The target is the beta subunit of translation initiation factor 2 from the archaeon Methanothermobacter thermautotrophicus. The binder is an antibody Fv, followed here through a ranked series of variants.

Target sequence: MDDYEKLLERAIDQLPPEVFETKRFEVPKAYSVIQGNRTFIQNFREVADALNRDPQHLLKFLLRELGTAGNLEGGRAILQGKFTHFLINERIEDYVNKFVICHECNRPDTRIIREGRISLLKCEACGAKAPLKNV

Starting design: VH: QVELVQSGAEVKKPGESLKISCKGSGYPSRNYFIGWVRQAPGKGLEWMGIISVDSGYTRYSPSFQGQVTISADKSISTAYLQWSSLKASDTAMYYCATLEYGRNLRMYWGQGTLVTVSS VL: DIALTQPASVSGSPGQSITISCTGTSSDVGNLNSVSWYQQHPGKAPKLMIYDVSKRPSGVSNRFSGSKSGNTASLTISGLQAEDEADYYCSSYDYIDDLFVFGGGTKLTVL

Folding the sequences together gives this model.
Amino acid sequence: MDDYEKLLERAIDQLPPEVFETKRFEVPKAYSVIQGNRTFIQNFREVADALNRDPQHLLKFLLRELGTAGNLEGGRAILQGKFTHFLINERIEDYVNKFVICHECNRPDTRIIREGRISLLKCEACGAKAPLKNV
Amino acid sequence: QVELVQSGAEVKKPGESLKISCKGSGYPSRNYFIGWVRQAPGKGLEWMGIISVDSGYTRYSPSFQGQVTISADKSISTAYLQWSSLKASDTAMYYCATLEYGRNLRMYWGQGTLVTVSS
Amino acid sequence: DIALTQPASVSGSPGQSITISCTGTSSDVGNLNSVSWYQQHPGKAPKLMIYDVSKRPSGVSNRFSGSKSGNTASLTISGLQAEDEADYYCSSYDYIDDLFVFGGGTKLTVL
């Protein structure tokens, strides 16, 4: 991690949560490279970590939405096919809206929990719970 | 069979506003993205930016950021390119294009909209 | 800052073969892993002739072929015909800036 990224992470950690949500919660940008008939999301682990989500859960969503196959390898995701940064990041925004943002208070302070057979989005800021579809 | 139909030619004066349109049909899935390409008279092709018509998610080429507005109306499958104040240098042919993702990165193009800005 | 360089013009006689080059900078666009070629007649929209370096869409003559070596892509037109007289553009996806880059264009004259 270069010095700029370390300074940015430190500054974000020092902000109050409500300031972070109103101005500074932005979905981290995925960086991808197309080589041959494959697309490599180089910072995939960093994106999943910034969203506080399991990389496998995010990957499964992307593979379904893009209609392709893929796997994790050494902190990156490997997708079959040719996909631009625009498409990948647009789909990640959709993931954030469906699996990260609380629909009652619009804060990202959430986690996925299970109660029986049902997955729920639990908001740690307002306490709301909402059912989620499995990926 | 993807088809993109653009609005007709425009003749404008500097300082006027303008909004041109690109209506699509025949899209094979959720990948309904419209990009805009500029071609000044006698010049080459320039990528301006792209929008997801379904979500409104938009990305501008850096040289066009703040120069134009790209928007969409999902209910009529239409993307727009808009200027708040035209300049003579905005005189160009403007194409919309959509991208096919997956096995390749093919573009399908609209017929173009000629915009002429002169005093 | 990413550029695709093409010759300004090329010419050939009917029946000959000609080649148009497209050279990327040494950046990631310069690896040319998704090059397309477009034909544009005056007053018309660009028509896709080649995608993914060497693939032809249905309806495009097999006289058109594409290849690459290093950071240079090539469009070859064999059996040159009068209707091939047009402007030709290469393009590639720049994944650093997340945009498509077009070459400056090559005017093909059929003598």

The site centers on a target loop carrying K82, F83 and T84 and the helix that follows, where H85, F86 and L87 lead into the charged E90, R91 and E93. A strand containing V33 and I34 lies nearby. Residues are numbered sequentially along each chain, not by an antibody scheme.

All structures and changes in binding here are computed, not measured. Each round mutates the current lead, which at first is the starting design.

## Round 1: Two central loops

What happens with heavy-chain G102D in CDR-H3 and light-chain Y93T in CDR-L3?

Result: The pair is predicted to impair binding and is dropped. D102 keeps glycine's backbone hydrogen bond with target K82 and adds contact with F83. Light-chain Y93, however, rests against target I34 and T84 and hydrogen-bonds to the H85 backbone, whereas threonine reaches only T84. That shorter reach is a plausible cost.

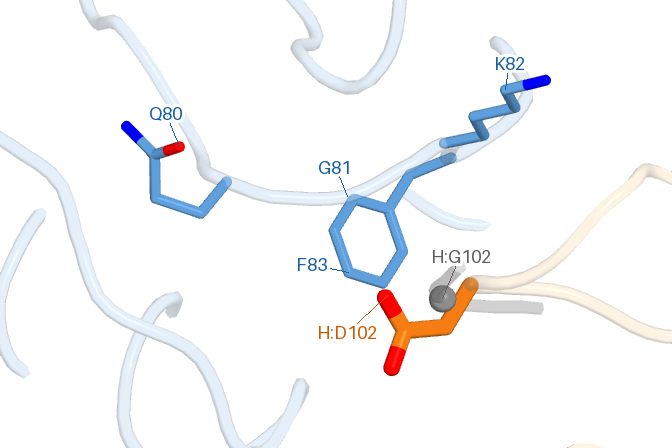
Heavy-chain G102D beside target G81, K82 and F83, with the old side chain gray, the new one orange and target residues blue. Dashes in these pictures mark polar contacts in a single prediction; a bond that most other predictions lack is treated as absent in the text.

## Round 2: Two positive charges

How do heavy-chain T58K and Y101R fare?

Result: They are predicted to impair binding severely, so the lead stays. Position 58 only grazes target F86 either way. In CDR-H3, Y101 lies against target F83, T84 and L87 and hydrogen-bonds to T84, while arginine finds no lasting partner. A flexible, charged side chain probably suits this largely nonpolar patch poorly.

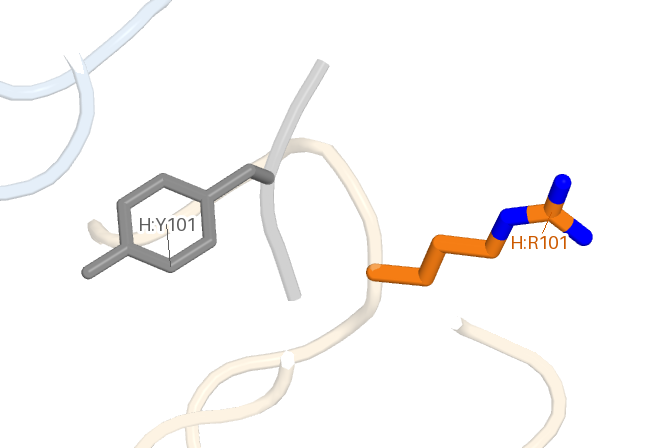
Heavy-chain Y101R, with the old binder overlaid on the new pose and no target residue near enough to draw.

## Round 3: Resizing aromatics

What comes of heavy-chain Y57W with light-chain F100G?

Result: This combination is predicted to impair binding greatly and is discarded. In CDR-H2, Y57 spans target F86, N89, E90 and E93, while light-chain F100 merely brushes T84. The variant cannot be placed reliably on the target, so contacts cannot assign the blame.

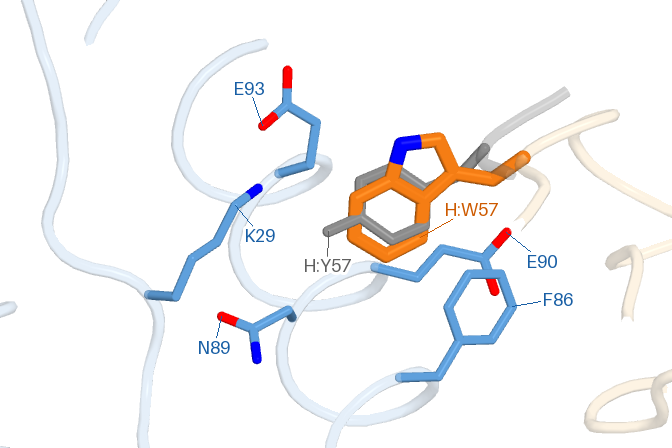
Heavy-chain Y57W with target K29, F86, N89, E90 and E93.

## Round 4: Tyrosine in, tyrosine out

What if heavy-chain R103Y accompanies light-chain Y93S?

Result: Predicted binding is sharply impaired, and the lead stands. The new heavy-chain tyrosine meets target I34, K82 and T84, but light-chain S93 holds none of Y93's contacts. The pose shifts, and heavy-chain Y101 loses its packing against target T84 and L87. A ring supplied from another loop seems a poor substitute.

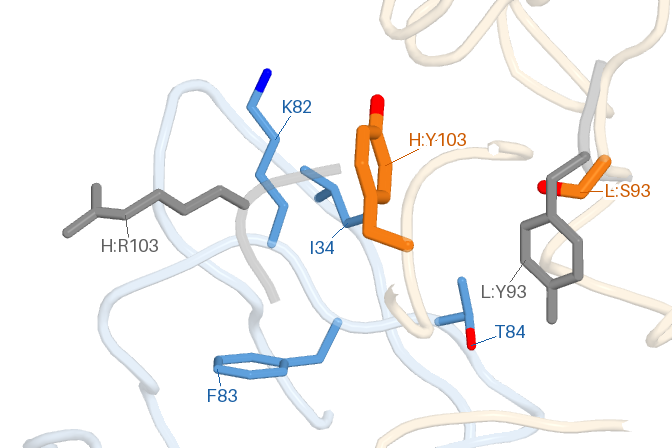
Heavy-chain R103Y and light-chain Y93S near target I34, K82 and T84, with the old binder overlaid on the new pose.

## Round 5: Two heavy-chain loops

Do heavy-chain R30Y and G102V make a difference?

Result: Predicted binding is about the same, and neither is kept. In CDR-H1, replacing R30 removes a salt bridge with target E65, but also a positive charge close to R91. Heavy-chain V102 exchanges the backbone bond with target K82 for contact with L87. Gains and losses may cancel.

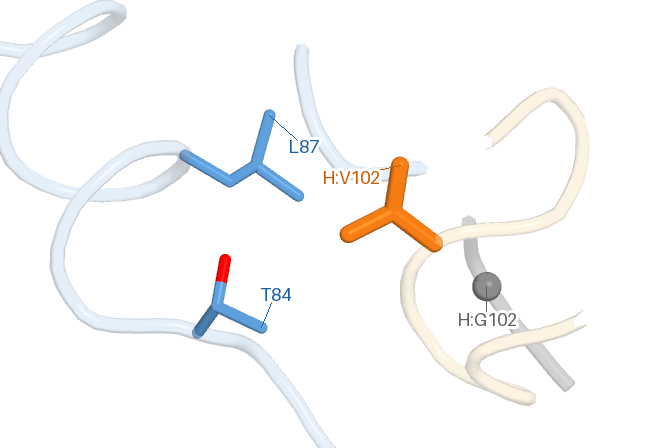
Heavy-chain G102V near target T84 and L87, with the old binder overlaid on the new pose.

## Round 6: An aspartate in CDR-L3

What does light-chain D98S do alone?

Result: It is predicted to impair binding severely and is rejected. D98 sits against target H85 and F86 and hydrogen-bonds to the F86 backbone; with serine, no dependable pose emerges. Carboxylates suit the exposed backbone NH groups at the start of a helix, a role that a shorter, neutral serine may fill poorly here.

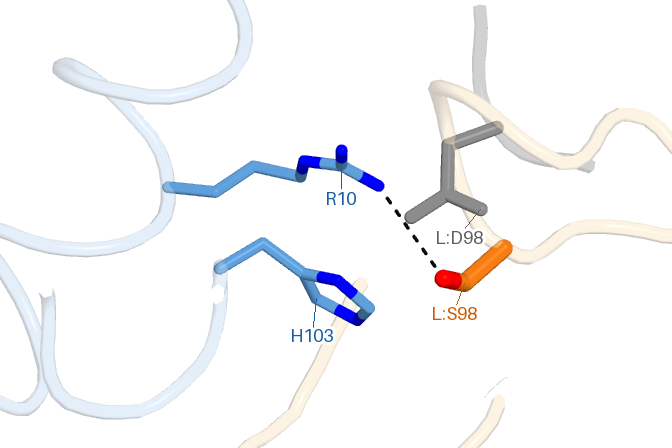
Light-chain D98S with target R10 and H103, with the old binder overlaid on the new pose.

## Round 7: Longer side chains

How about heavy-chain G102Q with light-chain D52E?

Result: Together they are predicted to impair binding, so both are dropped. Q102 retains the backbone bond with target K82 and adds one to the G67 backbone, while E52 in CDR-L2 preserves the K82 salt bridge. The cost may lie elsewhere, as heavy-chain F33 loses contact with target L87 and E90.

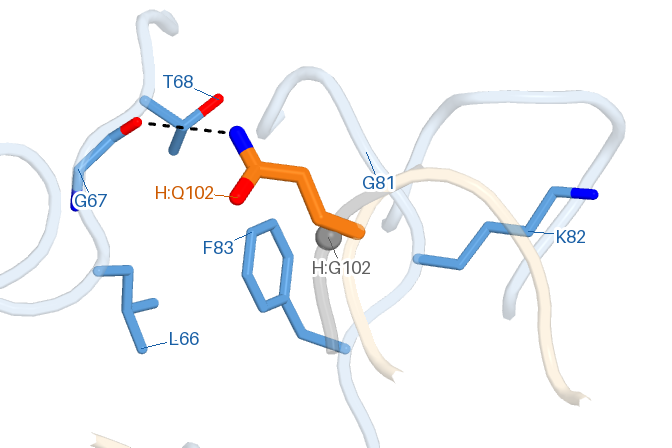
Heavy-chain G102Q among target G67, K82 and F83.

## Round 8: Leucine in CDR-H2

What is the effect of heavy-chain S52L?

Result: Predicted binding is essentially unchanged, and serine stays. Leucine gives up a hydrogen bond to target E90 and nestles against F86, L87 and E90. Heavy-chain F33 loses those same partners, suggesting that leucine simply takes over its neighbor's packing.

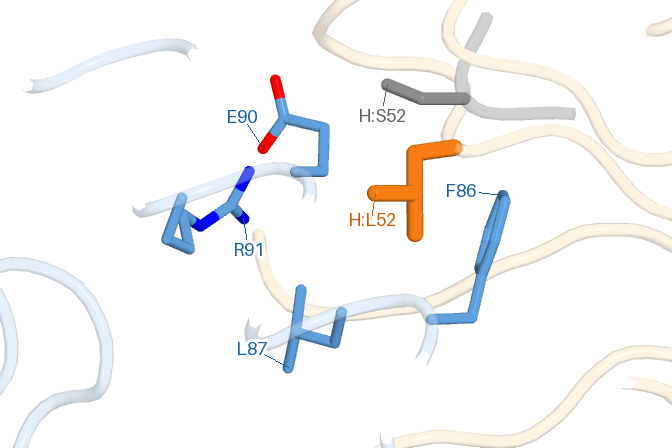
Heavy-chain S52L beside target F86, L87, E90 and R91.

## Round 9: From ring to acid

How does the design respond to light-chain F100D?

Result: The mutation is predicted to impair binding greatly and is discarded. F100 hardly reaches target T84, yet the variant has no reliable pose. Direct contacts do not explain this. Together with round 3, it suggests that the ring supports the antibody's own structure.

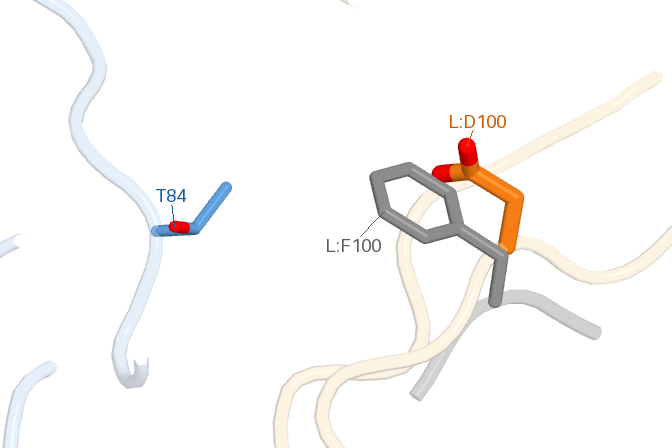
Light-chain F100D with target T84.

## Round 10: Valine and arginine

What follows from heavy-chain S52V and Y57R?

Result: These mutations are predicted to impair binding, leaving the lead in place. R57 forms a salt bridge with target E90, but puts a positive charge near K29, to which tyrosine hydrogen-bonds. Heavy-chain V52 loses serine's bond to target E90, and heavy-chain F33 loses its helix packing. These costs may outweigh the bridge.

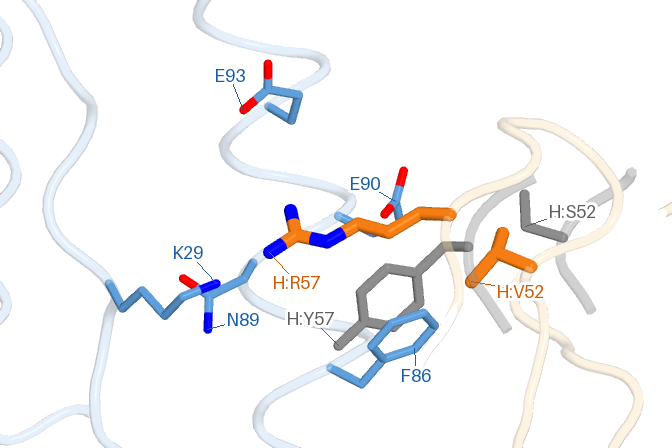
Heavy-chain Y57R and S52V near target K29, F86, E90 and E93.

## Round 11: Trimming polar groups

Where do heavy-chain Y57F and N104G take the design?

Result: Modelled binding is impaired, and neither carries forward. Lacking the hydroxyl, F57 loses the hydrogen bond to target K29 and contact with N89. Position 104 remains marginal to the interface, though glycine could loosen CDR-H3. Either change might be responsible.

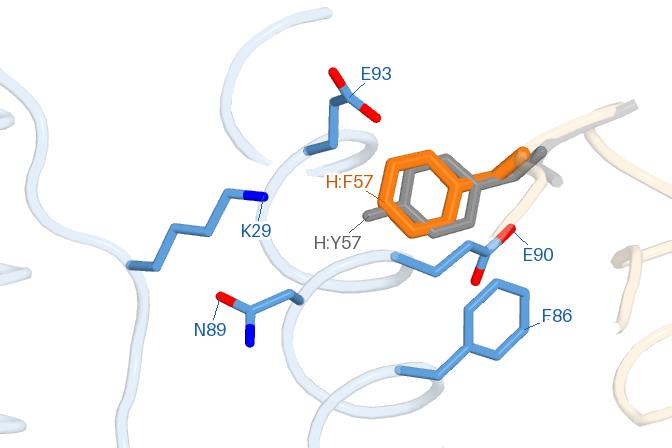
Heavy-chain Y57F beside target K29, F86, N89, E90 and E93.

## Round 12: Different rings in CDR-L3

What happens with light-chain Y93H and Y95W?

Result: The pair is predicted to impair binding severely and is set aside. The original tyrosines cover target V33, I34 and T84, but the variant's placement is too uncertain to interpret. Every replacement of Y93 so far accompanies a predicted loss, although always alongside another mutation.

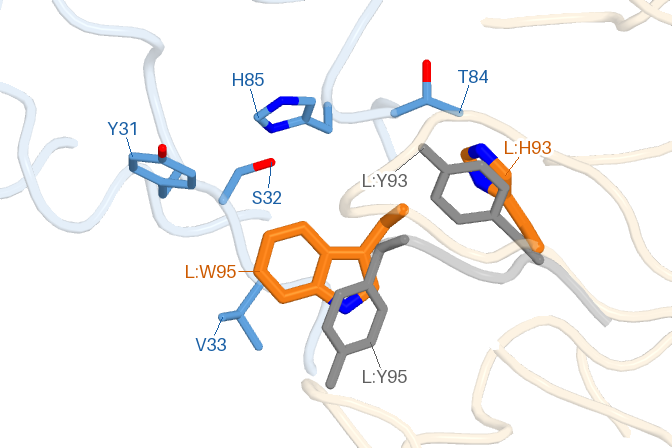
Light-chain Y95W and Y93H near target V33, T84 and H85, with the old binder overlaid on the new pose.

## Round 13: Nonpolar substitutions

How do heavy-chain T58F and light-chain Y95L compare with the current lead?

Result: They leave predicted binding about level and are not adopted. F58, like threonine, only skims target F86. Light-chain L95 loses a backbone hydrogen bond to target H85 but still leans on V33, so an aromatic ring appears optional there.

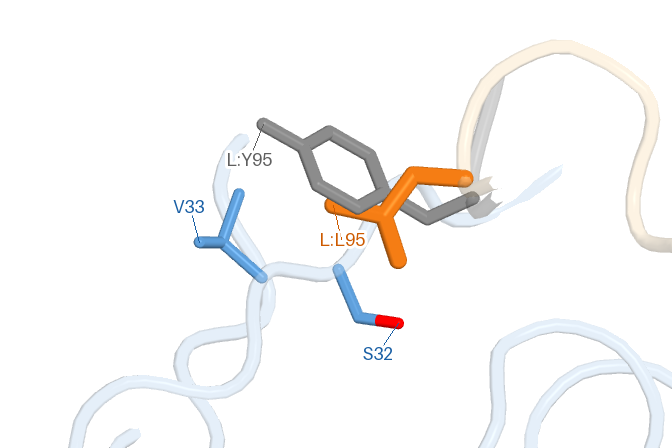
Light-chain Y95L near target S32 and V33, with the old binder overlaid on the new pose.

## Round 14: One carbon fewer

What does heavy-chain I51V do?

Result: It is predicted to impair binding greatly, so isoleucine stays. I51 makes only glancing contact with target F86, and losing that hardly explains the effect. Heavy-chain Y57 also loses its hold on target K29 and F86, hinting that I51 helps position CDR-H2.

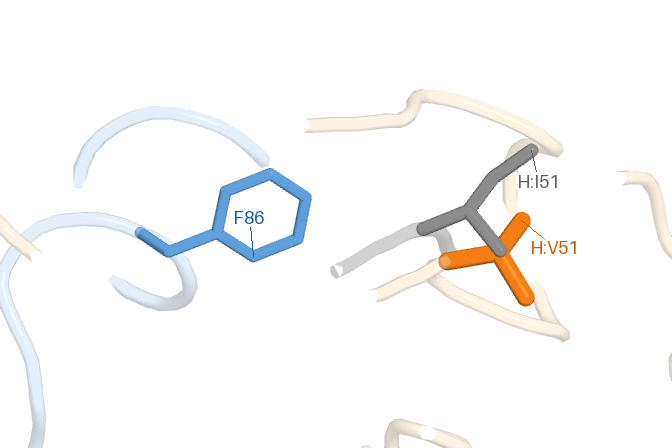
Heavy-chain I51V with target F86.

## Round 15: Charges in CDR-L1

What comes of light-chain G30R and N33D?

Result: The pair is predicted to improve binding and gives the new lead. Where glycine has no stable contact, R30 reaches target V33 and Q35. D33 hydrogen-bonds to the target G36 backbone, in place of N33's bonds with I34 and K82. Broader coverage of the strand may help, but neither mutation is tested alone.

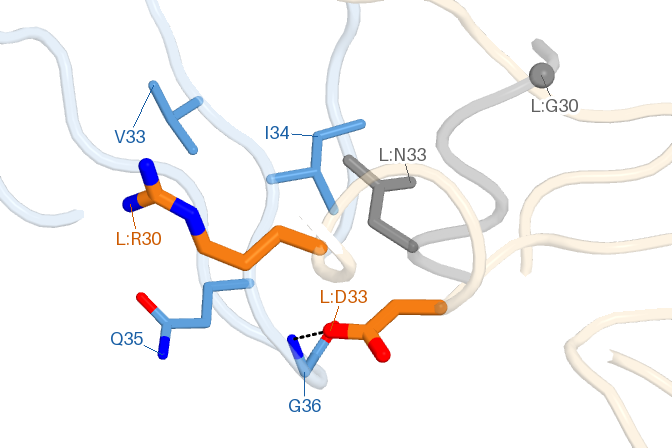
Light-chain N33D and G30R along target V33, I34, Q35 and G36.

## Round 16: Charges facing the helix

How do heavy-chain N31D and Y57R fare on this lead?

Result: They are predicted to improve binding, and both carry forward. In CDR-H1, N31 scarcely engages target E65 and R91, whereas D31 forms a salt bridge with R91. Heavy-chain R57 gives up tyrosine's packing against target F86 and N89 but bridges to E90.

Matching the helix's charges is the likely benefit. Y57R also appears in the predicted loss of round 10, so context seems to matter: here heavy-chain S52 is retained, D31 is added, and the outgoing tyrosine already lacks its bond to target K29.

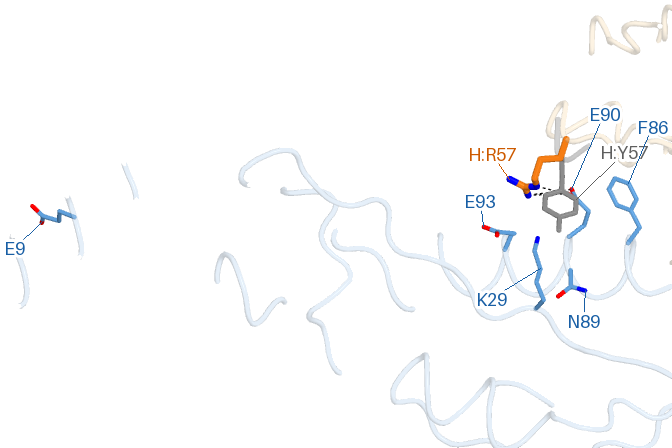
Heavy-chain Y57R with target K29, F86, N89, E90 and E93.

## Round 17: Histidine in CDR-H1

What is the effect of heavy-chain F33H?

Result: This single mutation is predicted to improve binding and joins the current lead. Histidine keeps phenylalanine's contacts with target F86 and L87 and turns simple packing against E90 into a hydrogen bond. A polar ring seems well suited to this boundary between nonpolar and charged surface.

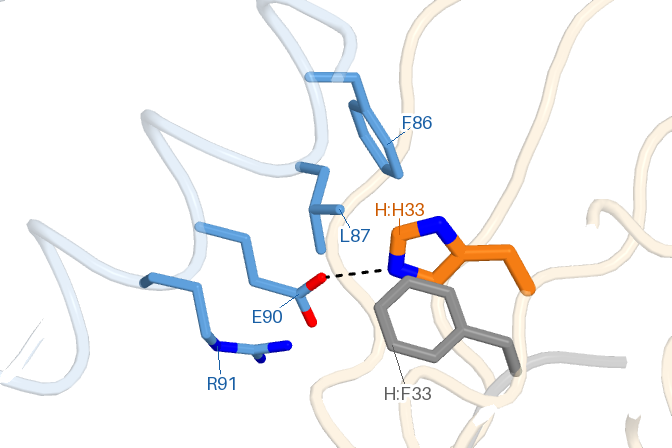
Heavy-chain F33H beside target F86, L87, E90 and R91.

## Round 18: Reversing a charge

What does heavy-chain R103D change?

Result: Predicted binding holds roughly steady, and the lead keeps arginine. R103 only grazes target N37. D103 makes a backbone hydrogen bond to target K82, while light-chain D33 loses the one it has by now regained, which may amount to an even trade.

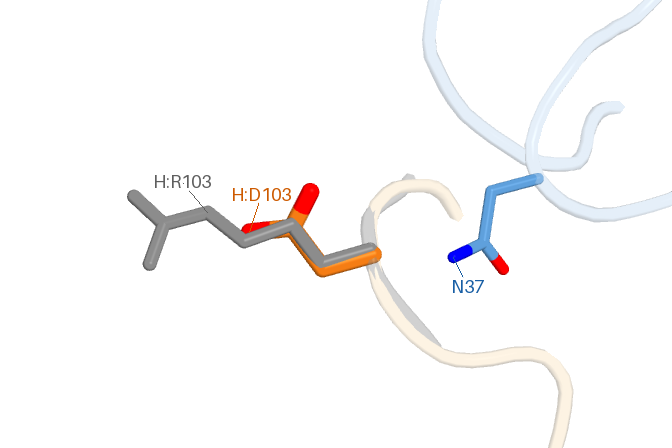
Heavy-chain R103D with target N37.

## The final design

The best design is the round 17 variant, combining light-chain G30R and N33D with heavy-chain N31D, F33H and Y57R. Together these are predicted to improve binding greatly over the start, and the interface is modelled with confidence.

Final sequence: VH: QVELVQSGAEVKKPGESLKISCKGSGYPSRDYHIGWVRQAPGKGLEWMGIISVDSGRTRYSPSFQGQVTISADKSISTAYLQWSSLKASDTAMYYCATLEYGRNLRMYWGQGTLVTVSS VL: DIALTQPASVSGSPGQSITISCTGTSSDVRNLDSVSWYQQHPGKAPKLMIYDVSKRPSGVSNRFSGSKSGNTASLTISGLQAEDEADYYCSSYDYIDDLFVFGGGTKLTVL

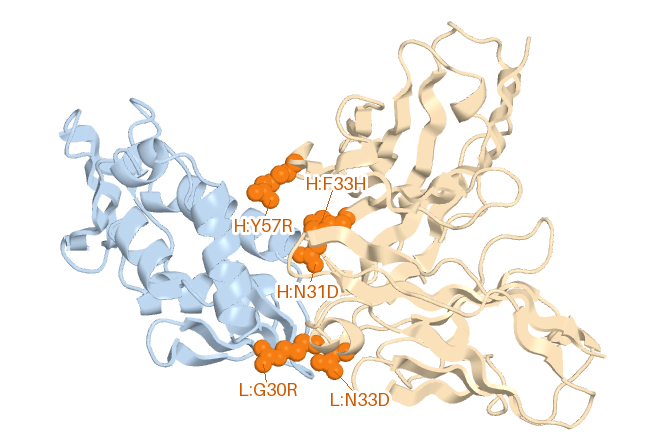
The final complex, with the target pale blue, the binder pale orange and side chains that differ from the start as orange spheres.

## What this target wants

Along the helix, the predictions favor packing on target F86 and L87, bordered by matching polar groups. Heavy-chain H33 provides both. Heavy-chain S52 and S55 hydrogen-bond to target E90, while heavy-chain D31 and R57 pair with target R91 and, in the final model, E93.

At the loop and the start of the helix, they favor tyrosines at heavy-chain 101 and light-chain 93 around target T84, light-chain D98 at the target F86 backbone, and light-chain D52 opposite target K82. Near the strand, they prefer light-chain R30 and D33 together, with R30 also bridging to target D3 in the final model.

The predictions argue against replacing those tyrosines or light-chain D98, and against trimming heavy-chain I51 or light-chain F100. These last two hardly meet the target, but may hold the contacting loops in place.